Engineer: The site on this target, a bacterial DUF6908 domain-containing protein, features an aspartate on a strand, close to a cluster of phenylalanines. The binder is a nanobody, numbered sequentially along its chain.

Target: MLFLTHLTTLEPALLNRTGTAVKIVNEPYMALTVENIGLGPRGLPALSICHYGEQNGDLMRDPEMCFELEIEGDRLKEAHPYYFRNDYAGFEQNAIDEDTKIICARMIREQRAFSETWSRNLIEQGFLRAHQATKSA

Starting nanobody: QVQLQESGGGLVQPGGSLRLSCIASGRTDSLYYMGWFRQVPGKERTFVSGIFWFNGAAYYVNSVKGRFTISRDRAKNTVYLQMNSLKPEDTAVYYCAAKLIGEPGWYWGQGTQVTVSS

Co-folded model of the target and the binder:
Amino acid sequence: MLFLTHLTTLEPALLNRTGTAVKIVNEPYMALTVENIGLGPRGLPALSICHYGEQNGDLMRDPEMCFELEIEGDRLKEAHPYYFRNDYAGFEQNAIDEDTKIICARMIREQRAFSETWSRNLIEQGFLRAHQATKSA
Amino acid sequence: QVQLQESGGGLVQPGGSLRLSCIASGRTDSLYYMGWFRQVPGKERTFVSGIFWFNGAAYYVNSVKGRFTISRDRAKNTVYLQMNSLKPEDTAVYYCAAKLIGEPGWYWGQGTQVTVSS
């Protein structure tokens, strides 16, 4: 996911410090939050990336995805999707079983394809520029 | 921008079936979720069914589970609602709806009338 490669270059703590979070406001689009959530199901560092919508004052994940990180040196080499969630539909998809660690290859392919589309949209919608603008201010 | 065009509404007797279709055009490369809402005159639109574009996972309001089936054809940018065992309470204008990734709002079709009556 190219967006995460760029963002983690700008915010290296996302790769190595649990609880590090970046929120990007980019109207008229939903705000985006990226957070280091500690370790994923296979013990690799993990990130959550989430658009938040709002329903009656409650934040709704629309969607959230989680990725295990392949880090080379101090750079993100690859983000491996393992989780998708949408709060409006009550839908959740774990591509890696928490107990057995068995991988559903179909779910991985589907989630990776979606993440590539999402990455392109985030870049075209100007989320990297919006983040950089708040750092410069 | 995405534009939505519904078809397939009509008049049917109780117990009958109808199949609604909705074709999306425009920014379809960012389609995230498509579905159906319905509206009875004087009331708010209510959710009926929806489907995630990337994997085909489907969701239904309880009142239509087992009777309605949503599906999608990504090659045709089309979502379908197969409505079986129709009841008079299913009478409404049915609206196709779509969400694009990252946008907070819905895109809407013009609506198609479904009438279930003896």
């Amino acid at each position: 996911m190219l967006f995460l490669t760029h963002l983690t270059t700008l915010e290296p703590a996302l790769l190595n410090r649990t609880g590090t979070a970046v929120k990007i406001v980019n109207e008229p689009y939903m705000a985006l939050t990226v957070e280091n959530i500690g370790l994923g199901p296979r013990g690799l560092p993990a990130l959550s990336i989430c658009h938040y919508g709002e329903q009656n004052g409650d934040l709704m994940r629309d969607p959230e995805m989680c990725f295990e990180l392949e880090i080379e040196g101090d750079r993100l080499k690859e983000a491996h999707p393992y989780y998708f969630r949408n709060d409006y539909a009550g839908f959740e998809q774990n591509a890696i079983d928490e107990d057995t660690k068995i991988i559903c290859a179909r779910m991985i392919r589907e989630q990776r394809a979606f993440s590539e589309t999402w990455s392109r949209n985030l870049i075209e919608q100007g989320f990297l520029r919006a983040h950089q603008a708040t750092k410069s201010a | 921008q995405v534009q939505l065009q519904e078809s397939g509404g009509g008049l049917v007797q109780p117990g009958g079936s109808l199949r609604l279709s909705c074709i999306a055009s425009g920014r379809t490369d960012s389609l995230y979720y498509m579905g159906w809402f319905r509206q009875v005159p004087g009331k708010e639109r209510t959710f009926v069914s929806g489907i995630f574009w990337f994997n085909g996972a489907a969701y239904y309001v309880n009142s239509v589970k087992g009777r309605f089936t949503i599906s999608r054809d990504r090659a045709k940018n089309t979502v379908y609602l197969q409505m079986n065992s129709l009841k008079p309470e299913d009478t409404a204008v049915y609206y196709c709806a779509a969400k694009l990734i990252g946008e907070p709002g819905w895109y809407w079709g013009q609506g198609t009338q479904v009438t279930v009556s003896s």

Analyst: That aspartate is the target's D62. All structures and binding effects here are inferred by computation, not observed. Each variant is compared with the template, the best design so far.

Engineer: In the binder's CDR2, N55 rests against the target's E110. What does N55D do?

Analyst: The predicted effect is strongly negative. No reliable binding pose emerges, so the cause is uncertain, but this spot may tolerate charge poorly.

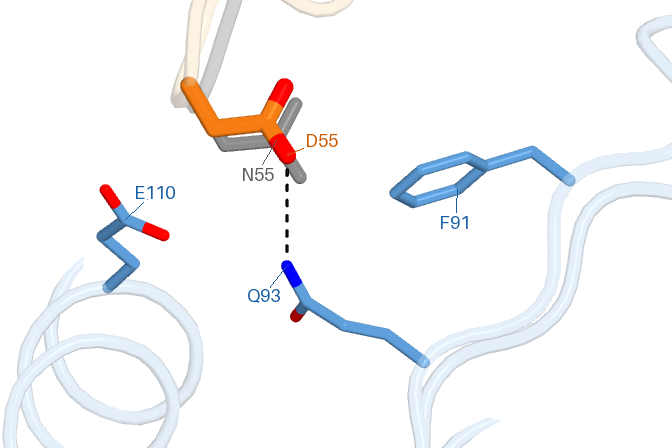
N55D near target F91, Q93 and E110, with the old side chain gray, the new one orange and target residues blue. Throughout, dashed lines are the polar contacts of just the one model drawn; some don't hold up in repeat predictions, and the text doesn't count them.

Engineer: And N55K, a positive charge beside E110?

Analyst: It is computed to be highly unfavorable, again without a trustworthy pose. A nearby glutamate evidently does not guarantee a useful salt bridge.

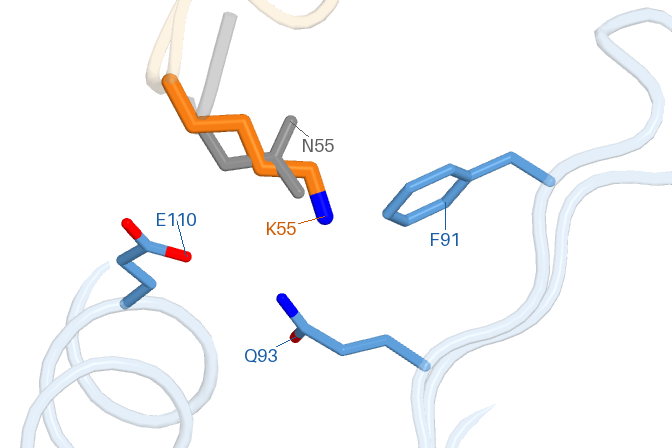
N55K with target F91, Q93 and E110.

Engineer: In CDR1, Y32 hydrogen-bonds to the target's D62 and N86 and lies against D62, P63, F84 and F114. What about Y32T?

Analyst: The variant is predicted to bind more weakly. Threonine keeps only F114, probably lacking the reach for the rest. Elsewhere, new contacts with the target's Y88, A89 and N121 appear, while binder D29 loses its backbone hydrogen bond to R120.

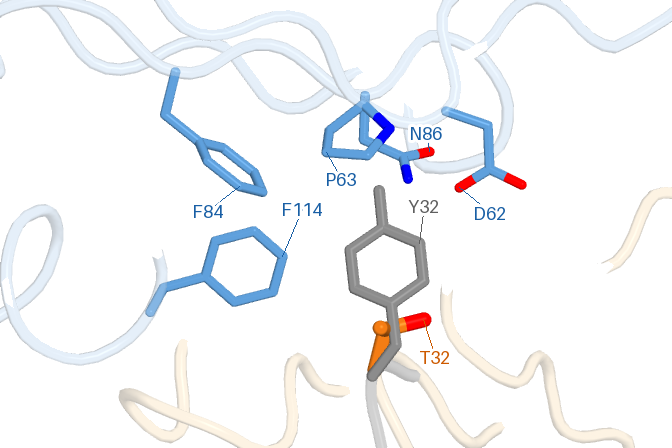
Y32T with target D62, P63, F84, N86 and F114.

Engineer: Y32R puts a longer side chain among the same neighbors. How does it fare?

Analyst: The predicted effect is sharply negative. The model offers no dependable pose, though a flexible, charged chain may be a poor stand-in for the ring.

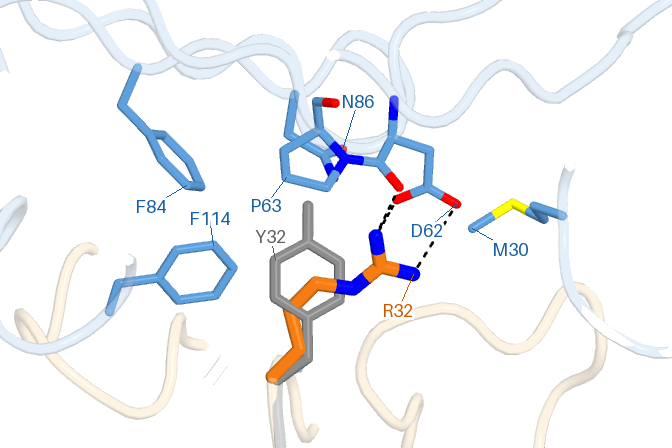
Y32R with target M30, D62, P63, F84, N86 and F114.

Engineer: F52 in CDR2 sits against the target's F84, N86, A89 and F91. What happens with F52R?

Analyst: Binding is predicted to be much weaker, and the complex cannot be modelled with confidence. This largely nonpolar patch likely needs a broad hydrophobic partner.

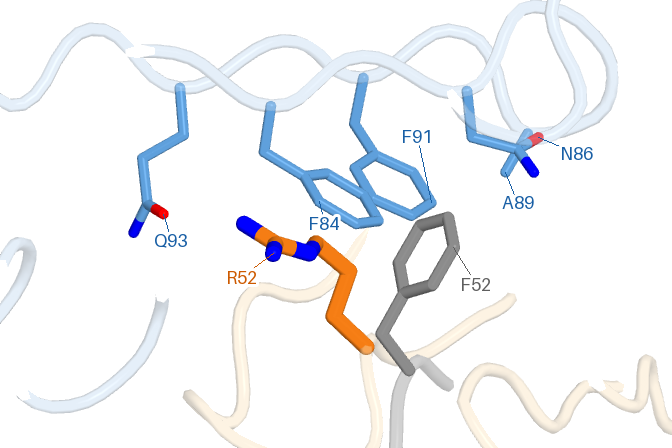
F52R with target F84, N86, A89, F91 and Q93.

Engineer: In CDR3, K99 forms a salt bridge with the target's D62. And K99R?

Analyst: That is computed to be favorable, so it enters the template. The bridge persists, while binder Y32 loses contact with F84. Arginine's flat guanidinium group may pair better with the carboxylate, though the contacts alone do not show why it wins.

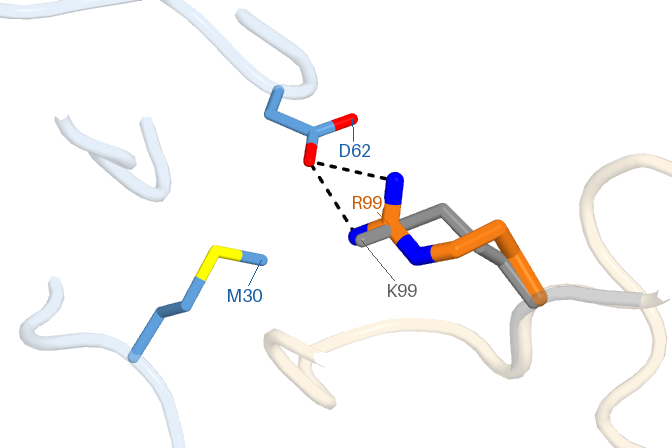
K99R with target M30 and D62.

Engineer: W106, also in CDR3, has no lasting contact with the target. What comes of W106D?

Analyst: The predicted effect is positive, and the substitution is carried forward. Aspartate makes no steady contact either, so the interface does not explain the gain.

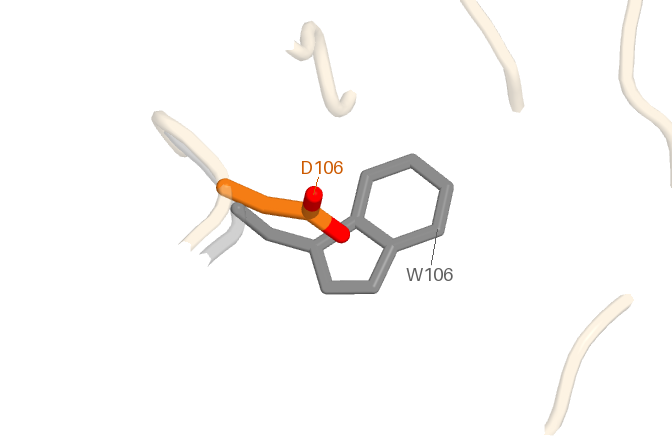
W106D, with no target residue near enough to draw.

Engineer: E103 in CDR3 leans on the target's Y29. How about E103L?

Analyst: This variant is predicted to bind more weakly. Leucine still touches Y29, leaving the cause unclear. Perhaps the position is partly exposed and suits a polar tip.

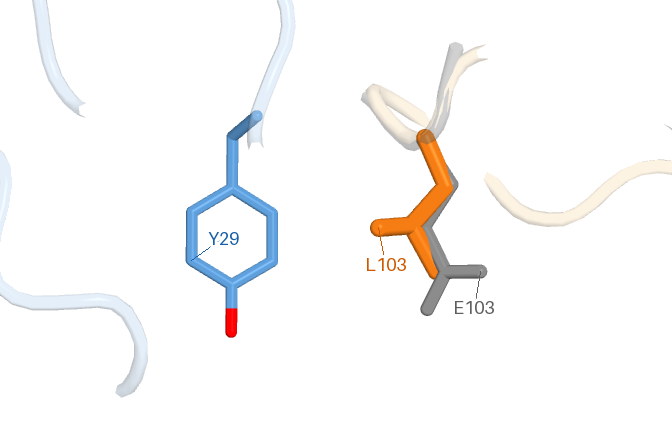
E103L with target Y29.

Engineer: S30 in CDR1 hydrogen-bonds to the target's N121. What does S30G do?

Analyst: Predicted binding is essentially unchanged, and the template keeps serine. Glycine only grazes T117 and N121, suggesting that the hydrogen bond contributes little.

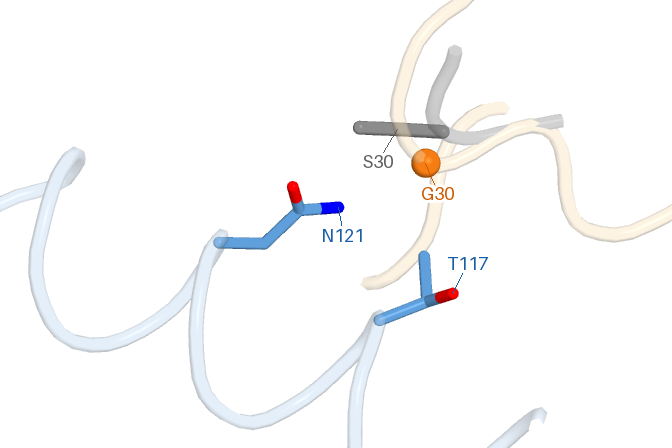
S30G with target T117 and N121.

Engineer: In the template, Y32 bonds to the target's D62 and N86 and also touches P63 and F114. What about Y32K?

Analyst: It is computed to be very unfavorable. Lysine forms a salt bridge with D62 but gives up the other partners. One ion pair apparently cannot replace tyrosine's combined packing and hydrogen bonding.

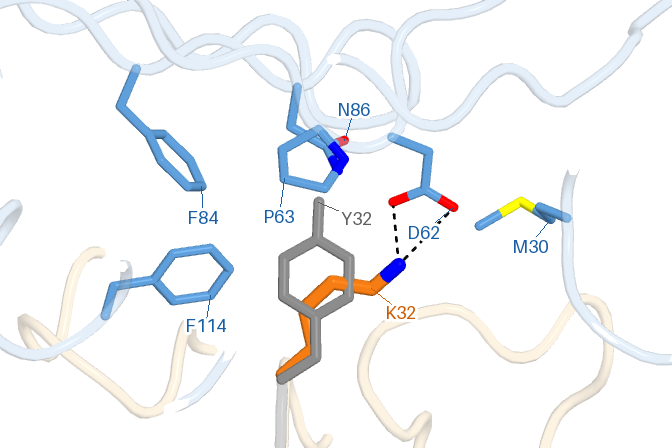
Y32K with target M30, D62, P63, F84, N86 and F114.

Engineer: Back at N55, against the target's E110, what does N55R bring?

Analyst: A large negative effect is predicted, with no credible pose. Aspartate, lysine and arginine all fare badly here, which suggests that neither charge suits the position.

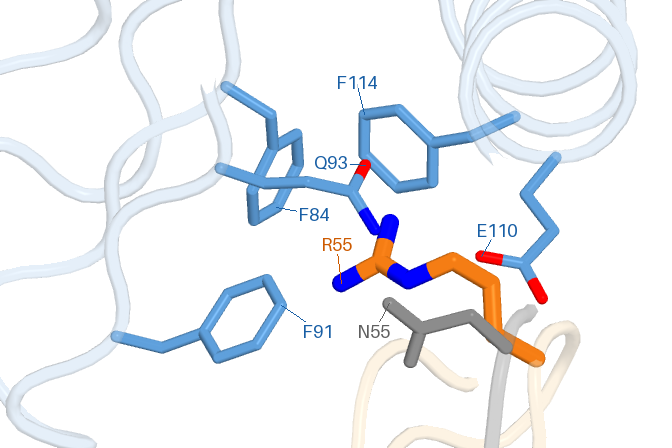
N55R with target F84, F91, Q93, E110 and F114.

Engineer: And N55V, a neutral side chain at that E110 contact?

Analyst: The computed effect is unfavorable, though less so than with the charged residues. Valine touches F84 instead of E110. Binder F54 trades F84 and E110 for A113 and T117, and binder I101 gains a backbone hydrogen bond to Q125. Asparagine may help hold CDR2 in a shape that seats F54 well.

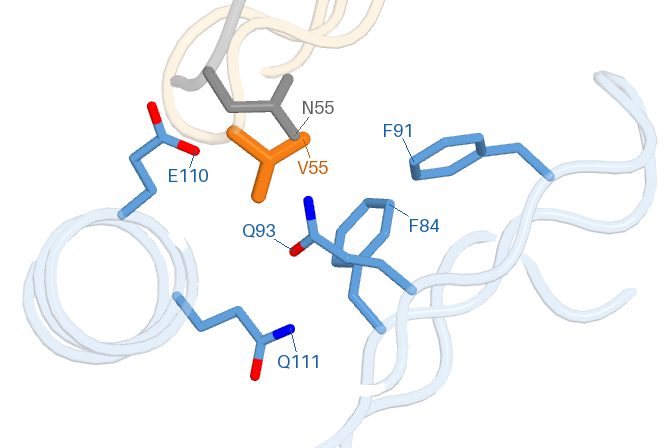
N55V with target F84, F91, Q93, E110 and Q111.

Engineer: F54 itself nestles against the target's F84, E110, Q111 and F114. What follows from F54M?

Analyst: The variant is predicted to bind far more weakly. Methionine keeps F84, E110 and F114 and swaps Q111 for F91, while binder F52 loses F84. A rigid ring probably fits among the target's phenylalanines better than a flexible chain, even one with similar neighbors.

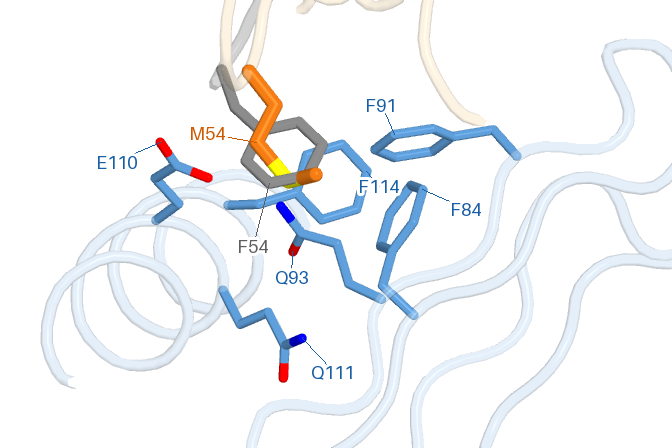
F54M with target F84, F91, Q93, E110, Q111 and F114.

Engineer: Y33 in CDR1 has no consistent target contact. How does Y33I fare?

Analyst: It is predicted to bind more tightly and joins the template. Isoleucine merely brushes the target's N86, too little to explain the result. An indirect effect on neighboring Y32 is possible.

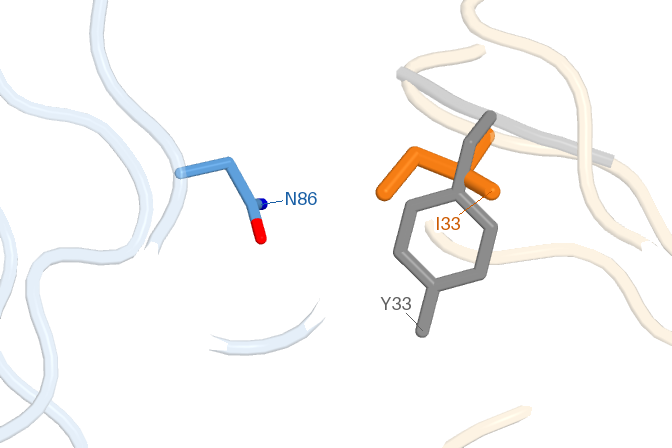
Y33I with target N86.

Engineer: With I33 in place, Y32 still engages the target's D62, P63, N86 and F114. What does Y32R do in this setting?

Analyst: The predicted effect is again strongly negative. This time there is a pose, in which arginine bridges to D62 and touches F114 but misses P63 and N86. Like threonine and lysine, it seems able to do only part of tyrosine's job.

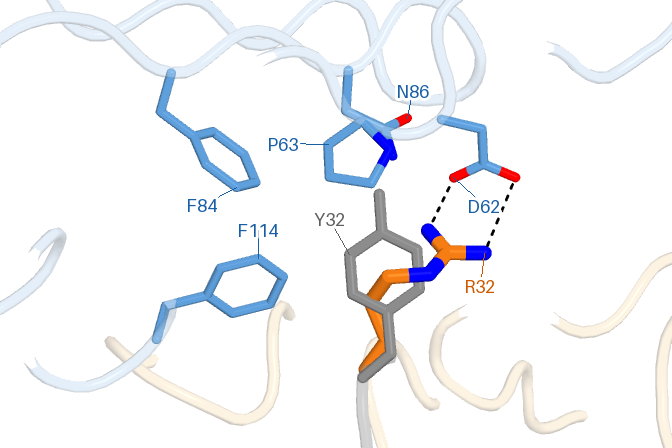
Y32R with target D62, P63, F84, N86 and F114.

Engineer: What about F52A, at the contact with the target's F84, N86, A89 and F91?

Analyst: Much weaker binding is predicted. Alanine holds none of those contacts, and binder I101 loses T117. The binder's Y32, R99 and P104 pick up F84, Y88 and Y29 respectively, without making up the loss. Together with F52R, this suggests that the position needs both bulk and hydrophobicity.

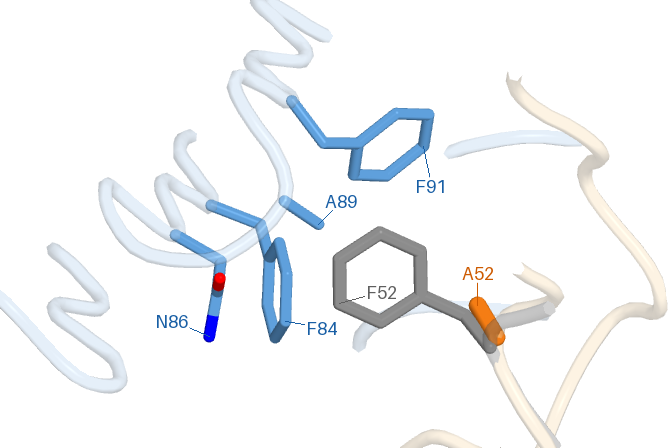
F52A with target F84, N86, A89 and F91.

Engineer: Y59 in CDR2 lies against the target's A89. And Y59V?

Analyst: That substitution is computed to be unfavorable. Valine scarcely reaches A89, so tyrosine's length probably matters at this spot.

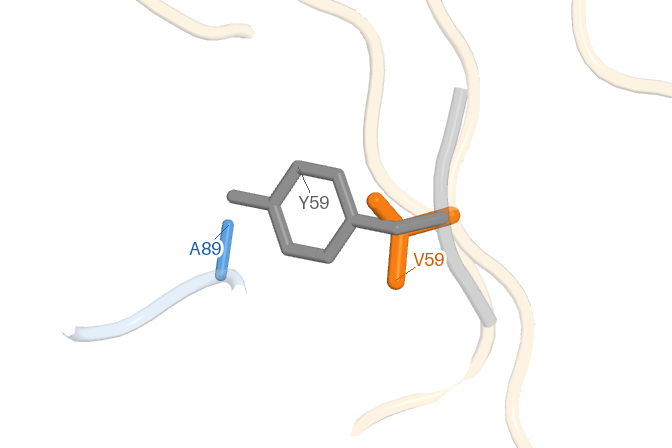
Y59V with target A89.

Engineer: What does S30P do, given serine's hydrogen bond to the target's N121?

Analyst: The predicted effect is about neutral, so serine stays. Proline rests against N121, which gains hydrogen bonds from binder R27 and the I101 backbone. Binder D29 forms a salt bridge with R120, while I101 loses T117. As with glycine, the serine hydroxyl looks dispensable.

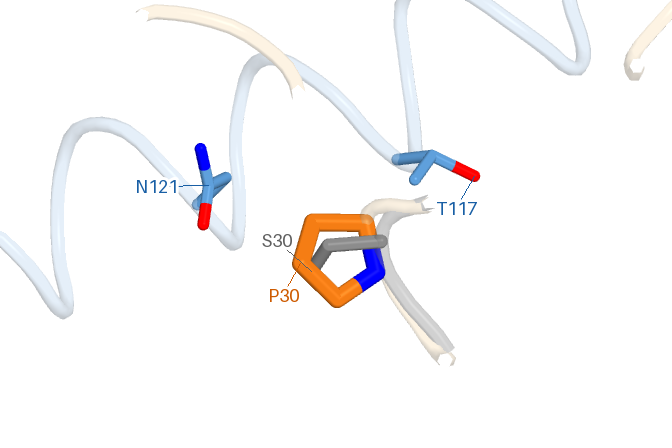
S30P with target T117 and N121.

Engineer: Which design comes out best overall?

Analyst: The one carrying K99R, W106D and Y33I. It is predicted to bind much more tightly than the starting nanobody, with a confidently modelled interface.

Final nanobody: QVQLQESGGGLVQPGGSLRLSCIASGRTDSLYIMGWFRQVPGKERTFVSGIFWFNGAAYYVNSVKGRFTISRDRAKNTVYLQMNSLKPEDTAVYYCAARLIGEPGDYWGQGTQVTVSS

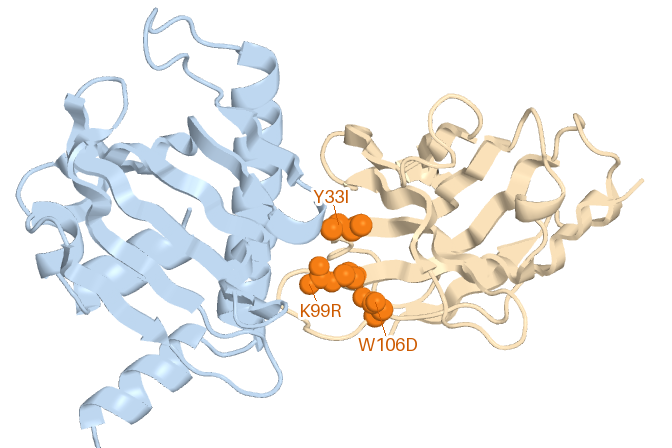
The final complex, with the target pale blue, the binder pale orange and the side chains that differ from the start as orange spheres.

Engineer: What does this target want from a binder?

Analyst: The predictions favor an aromatic core. Tyrosine at binder position 32 bonds to the target's D62 and N86 while covering P63 and F114. Phenylalanines at 52 and 54 meet the patch formed by F84, F91 and F114, and tyrosine at 59 reaches A89. Position 55 does best with the small, neutral, polar asparagine.

In CDR3, arginine is preferred over lysine at 99 for pairing with D62, and glutamate over leucine at 103. The binder's I101 lies on F114, T117 and W118, and G102 and P104 hold M30, though these three are untested. Isoleucine at 33 and aspartate at 106 are favored for reasons the contacts leave open, while position 30 accepts serine, glycine or proline.

The predictions argue against shrinking the interface aromatics or replacing their rings with flexible chains. They also disfavor charge at 55 and trading Y32 for a salt bridge, however inviting the target's nearby acidic residues look.